The target was the restriction system protein Mrr-like N-terminal domain-containing protein from Pseudomonadota.

Target sequence: MSVTRSDLTPWILTALNDLGGEAKIVTIAKHIWDKHENDLRSAGDLFYTWQYDMRWAAMKLRQSGKLAASDDTERGRWAIKK

Starting antibody Fv, numbered sequentially along each chain: VH: QVQLQESGPGLVKPSETLSLTCTVSGGSISSSFVFWGWIRQPPGKGLEWIGSIEYKGFTNYNPSLKSRVTISVDTSKNQFSLKMNSMTAADTAVYYCARTKGLTDDDLLGPISPSFGYWGQGTLVTVSS VL: QSALTQPPSVSGAPGQRVAISCTGSSANVFEGTSVHWYQQLPRTAPKLLIYGDVFRRSGVPDRFSGSQSGTSASLVITGLQPEDEADYFCQSYVRSLSRNVFGTGTKVTVL

All structures here were predicted, and every verdict on binding was computed from their interfaces rather than measured.

Round one combined heavy I53S, heavy L108I and light R95Y, and predicted binding was essentially unchanged. Heavy position 53 had no steady partner either way, while heavy Leu108, once against target Arg75 and Gly76, only grazed target Arg55 as isoleucine. Light Tyr95 rested on target Thr49, giving up a salt bridge to target Asp53 but escaping the like charge of target Arg5. These effects may have cancelled, and the starting Fv remained the working design.

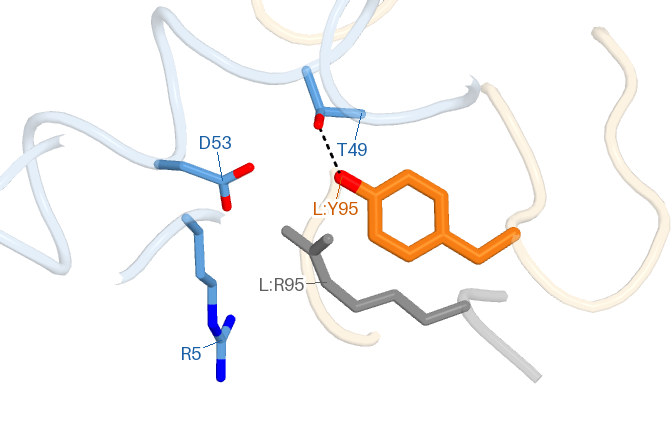
Light R95Y, with the old side chain gray, the new one orange, and target Arg5, Thr49 and Asp53 blue. Only one of the repeated predictions is pictured each time, with dashes for its possible hydrogen bonds; the text goes by what most predictions agree on, which may be fewer bonds.

In round two, heavy F58W gave a far better predicted binder than the working design. The phenylalanine had lain against target Phe47, whereas the larger indole reached target Tyr48 too. Covering this aromatic patch presumably outweighed the loss of backbone hydrogen bonds to target Gln51 and Tyr52. The replacement was kept.

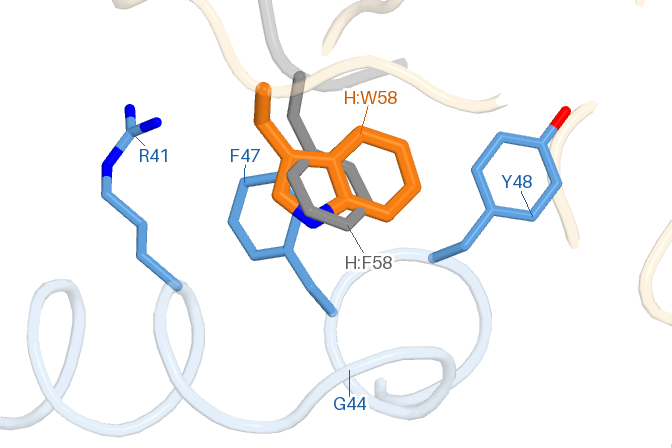
Heavy F58W beside target Arg41, Gly44, Phe47 and Tyr48.

Round three brought heavy S32I, N60L and L109P, probably a better binder by the prediction. Heavy Ile32 settled against target Lys30 and Trp33, where serine had only brushed the tryptophan, and heavy Leu60 met target Tyr48, which the asparagine no longer held. Heavy Pro109 stayed marginal, and heavy Phe33 regained its backbone hydrogen bond to target Gln51. Added nonpolar contact was a plausible cause, though no single replacement could be credited. All three were carried forward.

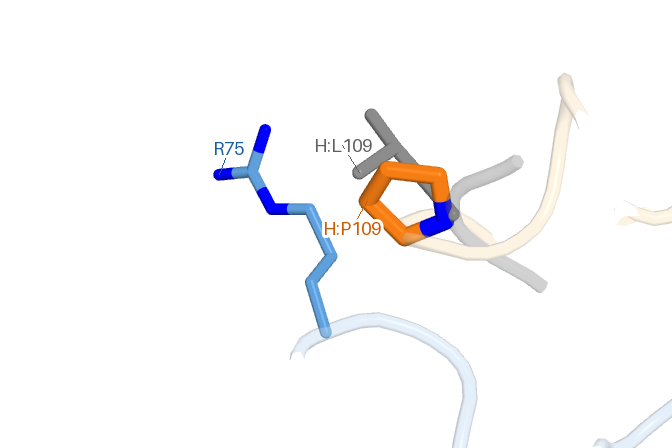
Heavy L109P near target Arg75, with the old binder laid onto the new pose.

Heavy E54Q, in round four, appeared detrimental to modelled binding. Glutamine still leaned on target Phe47 but lost the salt bridge to target Arg41. The side chains being nearly the same size, the missing charge was the likely reason, and the glutamate stayed.

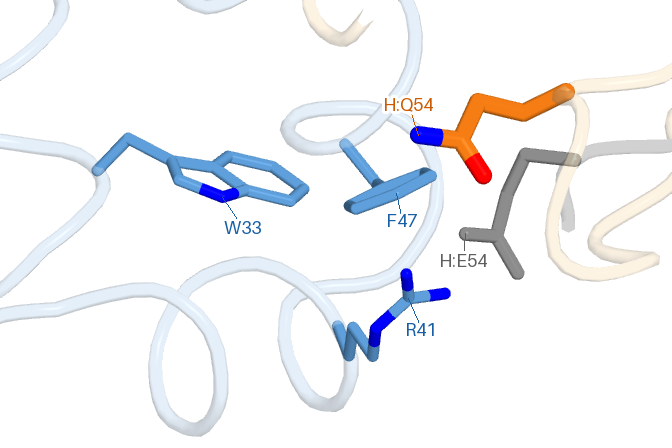
Heavy E54Q with target Trp33, Arg41 and Phe47.

For round five's heavy F33Y, heavy P109A and light R95K, the predicted change was a decrease in binding. Heavy Phe33 had nestled among target Ala29, Lys30, Trp33, Trp50 and Gln51; tyrosine retained only Lys30 and Trp33, suggesting that its hydroxyl fitted poorly. Heavy Ala109 had no steady contact, and light Lys95 preserved the bridge to target Asp53. The tyrosine was thus the main suspect, and the set was dropped.

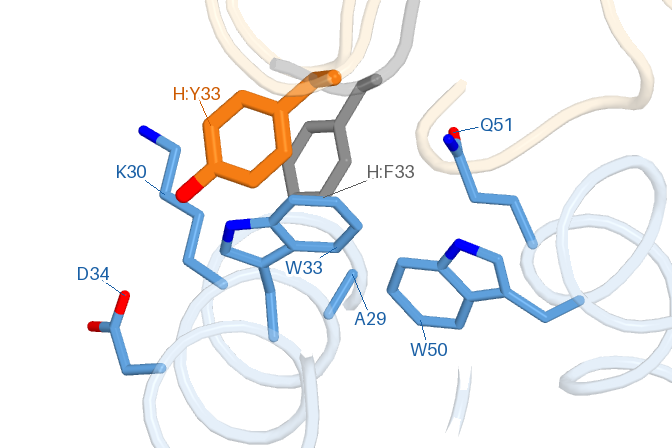
Heavy F33Y among target Ala29, Lys30, Trp33, Trp50 and Gln51.

With heavy F35I, heavy Y55I and light Y93R, round six was expected to bind far more poorly than the working design. Heavy Phe35 had covered target Phe47 and Tyr48, light Tyr93 had hydrogen-bonded to target Asp45 while lying against target Tyr48 and Thr49, and heavy Tyr55 had been peripheral. The variant could not be placed reliably, so blaming the lost rings was only an inference. Nothing was kept.

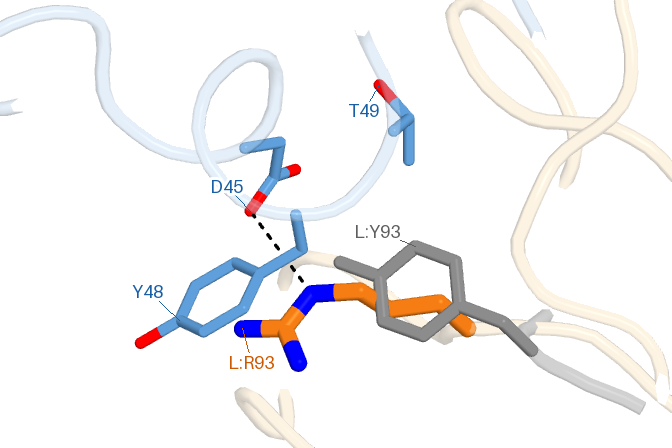
Light Y93R with target Asp45, Tyr48 and Thr49.

Round seven, light S98D, probably made a worse binder, as modelled. Serine had hydrogen-bonded to target Asp45, whereas aspartate set a negative charge beside that carboxylate. Trading a bond for repulsion likely explained the result, and the serine remained.

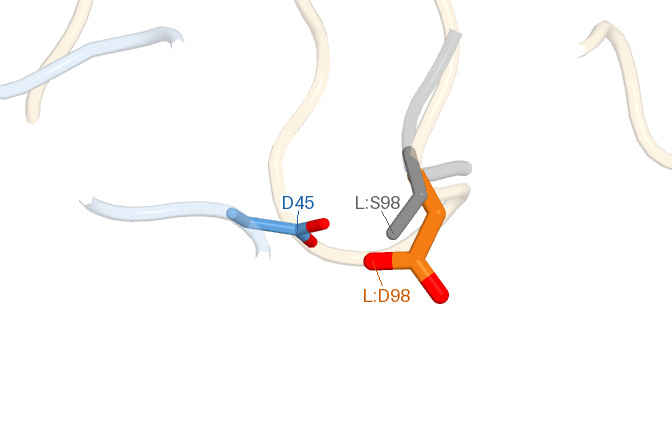
Light S98D next to target Asp45.

In round eight, heavy E54G, heavy I112Q and light S98P appeared severely detrimental to predicted binding. Heavy Gly54 had no side chain to offer target Arg41 or Phe47, and light Pro98 touched target Asp45 without the hydrogen bond. Heavy position 112 made only glancing contact before and after, so the lost polar pairings seemed the likelier cause. The working design stood.

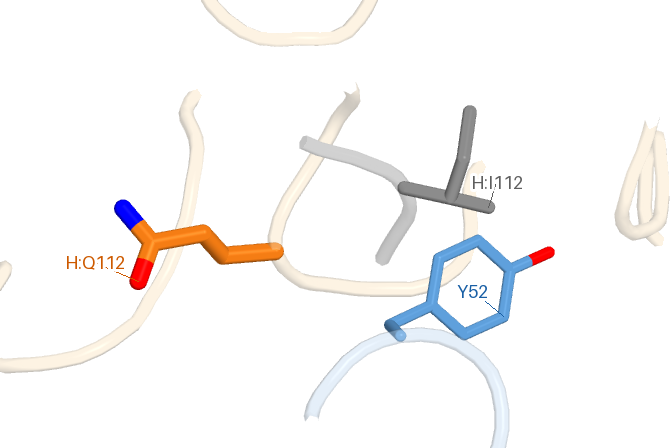
Heavy I112Q near target Tyr52, with the old binder laid onto the new pose.

Round nine introduced heavy F35V, S52G and E54N, and computed binding fell steeply. Heavy Val35 kept target Tyr48 but no longer reached target Phe47, heavy Gly52 gave up a faint touch on the same tyrosine, and heavy Asn54 lost the bridge to target Arg41. The pose shifted, bringing heavy Tyr55, Lys56 and Trp58 against target Trp33, perhaps because the original anchors had weakened. These replacements were discarded.

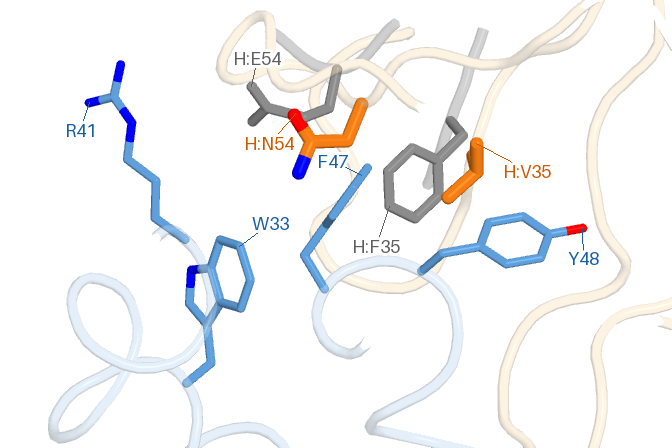
Heavy E54N and F35V with target Trp33, Arg41, Phe47 and Tyr48.

Heavy K56M, heavy L103F and light S34N, in round ten, gave a poorer predicted binder than the working design. Heavy Met56 escaped the like charge of target Arg41 but forfeited a salt bridge to target Glu37. Heavy Phe103 left target Val26 for target Ile25, Ala29, Gln51 and Met54, and light Asn34 lost a slight contact with target Tyr52. The broader reach of the ring apparently did not make up for the losses, and none was retained.

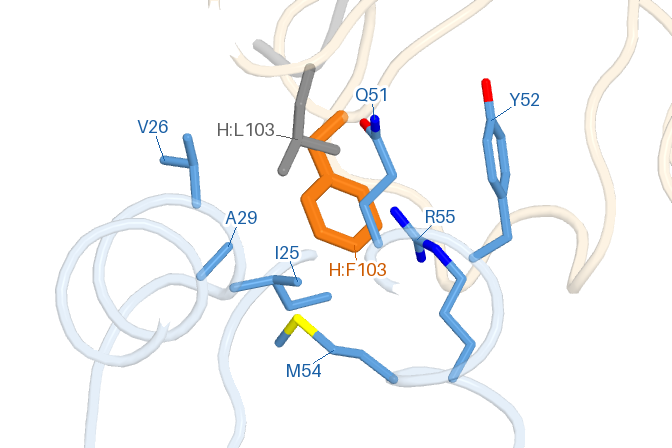
Heavy L103F among target Ile25, Val26, Ala29, Gln51 and Met54.

Round eleven, with heavy E54D, light G32D and light N100D, was modelled as probably a better binder. Heavy Asp54, though shorter, held both target Arg41 and Phe47. Light Asp32 formed a salt bridge to target Arg5, where glycine had merely skimmed target Tyr52. Light Asp100 maintained the hydrogen bond to target Tyr48, and heavy Ser52 gained one to that residue. The new bridge was an attractive explanation, although untested alone, and all three entered the working design.

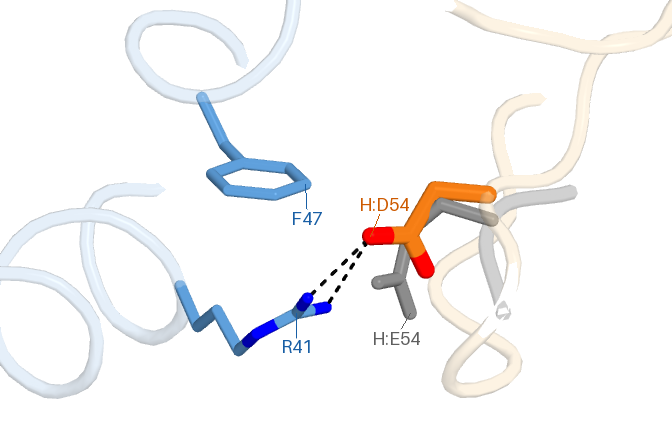
Heavy E54D with target Arg41 and Phe47.

Heavy P109N, in round twelve, appeared inconsequential for predicted binding. Asparagine hydrogen-bonded to target Arg75, which proline had only brushed. Such a peripheral bond may have been worth little more than the bonds to water it displaced, and the proline stayed.

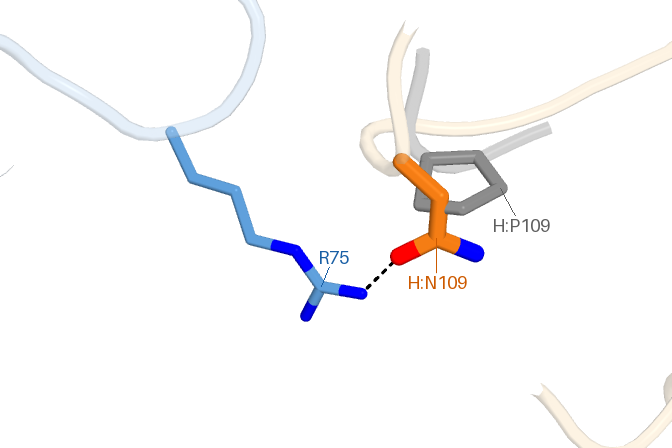
Heavy P109N beside target Arg75.

For heavy W58V, L103Y and T104S in round thirteen, the prediction was a large decrease in binding. Heavy Val58 touched target Arg41 and Phe47 but fell short of target Tyr48. Heavy Tyr103 kept the leucine's contacts with target Val26 and Gln51, and heavy Ser104 shed only faint ones. Given round two, removing the indole probably did most of the damage, and the set was rejected.

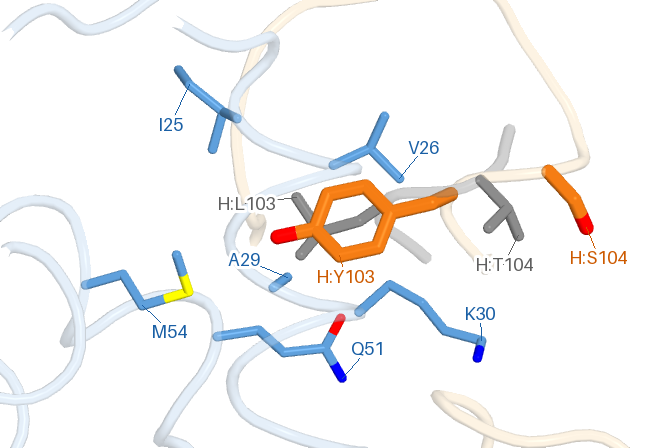
Heavy L103Y and T104S near target Val26, Lys30 and Gln51.

Round fourteen's heavy W58Y, heavy P111Y and light Y93Q yielded a far poorer expected binder than the working design. Heavy Pro111 had by then fitted against target Ile25, Gln51, Tyr52 and Arg55, with a backbone hydrogen bond to the arginine, while heavy Trp58 and light Tyr93 had both contacted target Tyr48. No trustworthy arrangement emerged for the variant, so its contacts could not show which loss mattered. It was set aside.

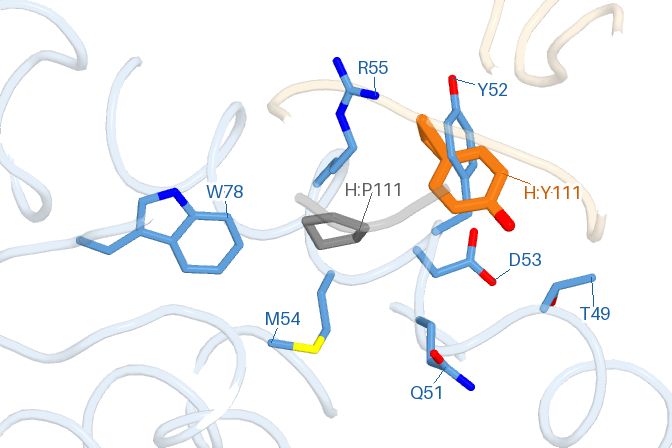
Heavy P111Y near target Gln51, Tyr52 and Arg55, with the variant laid onto the earlier design's pose.

Round fifteen, heavy W58V, heavy L103T and light S34M, probably made a much worse binder, according to the prediction. Heavy Thr103 stayed on target Val26 and hydrogen-bonded to target Gln51, and light Met34 firmed up the contact with target Tyr52. Heavy Val58, however, again missed target Tyr48. Another steep drop with different companions reinforced the case against that valine, and nothing was adopted.

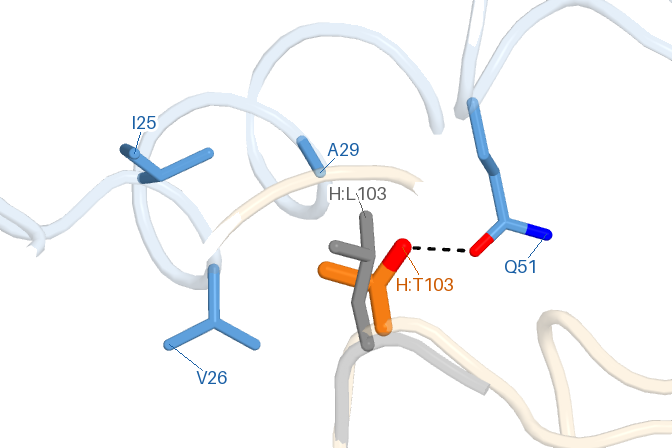
Heavy L103T with target Ile25, Val26, Ala29 and Gln51.

The best design overall came from round eleven and was predicted to bind far better than the start, with a confidently modelled interface. It carried heavy S32I, E54D, F58W, N60L and L109P, together with light G32D and N100D.

Final sequence: VH: QVQLQESGPGLVKPSETLSLTCTVSGGSISSIFVFWGWIRQPPGKGLEWIGSIDYKGWTLYNPSLKSRVTISVDTSKNQFSLKMNSMTAADTAVYYCARTKGLTDDDLPGPISPSFGYWGQGTLVTVSS VL: QSALTQPPSVSGAPGQRVAISCTGSSANVFEDTSVHWYQQLPRTAPKLLIYGDVFRRSGVPDRFSGSQSGTSASLVITGLQPEDEADYFCQSYVRSLSRDVFGTGTKVTVL

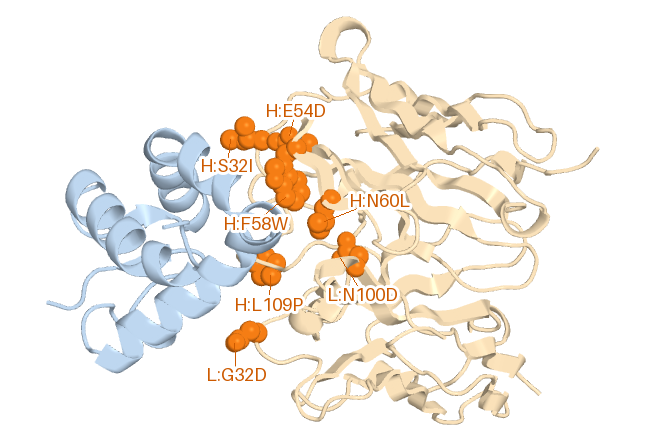
The whole final complex, with the target pale blue, the binder pale orange and the side chains that differ from the start as orange spheres.

Above all, the predictions favored generous cover of target Phe47 and Tyr48. Heavy Trp58 had the clearest support, with heavy Phe35, heavy Leu60 and light Tyr93 also on that patch, and heavy Ser52 and light Asp100 hydrogen-bonding to the target tyrosine. Along the target helix from Ile25 to Trp33, the preferred design presented nonpolar heavy Ile32, Phe33, Leu103 and Pro111, though these were varied only in combination.

Around that core, the predictions favored complementary polar groups: an acid at heavy 54 for target Arg41, a serine hydroxyl at light 98 for target Asp45 and, less certainly, lysine at heavy 56 for target Glu37 and an acid at light 32 for target Arg5. They argued against shrinking the aromatic residues, neutralizing heavy 54, placing an acid beside target Asp45 and probably adding a hydroxyl to heavy Phe33. An extra hydrogen bond from heavy 109 brought no evident predicted gain.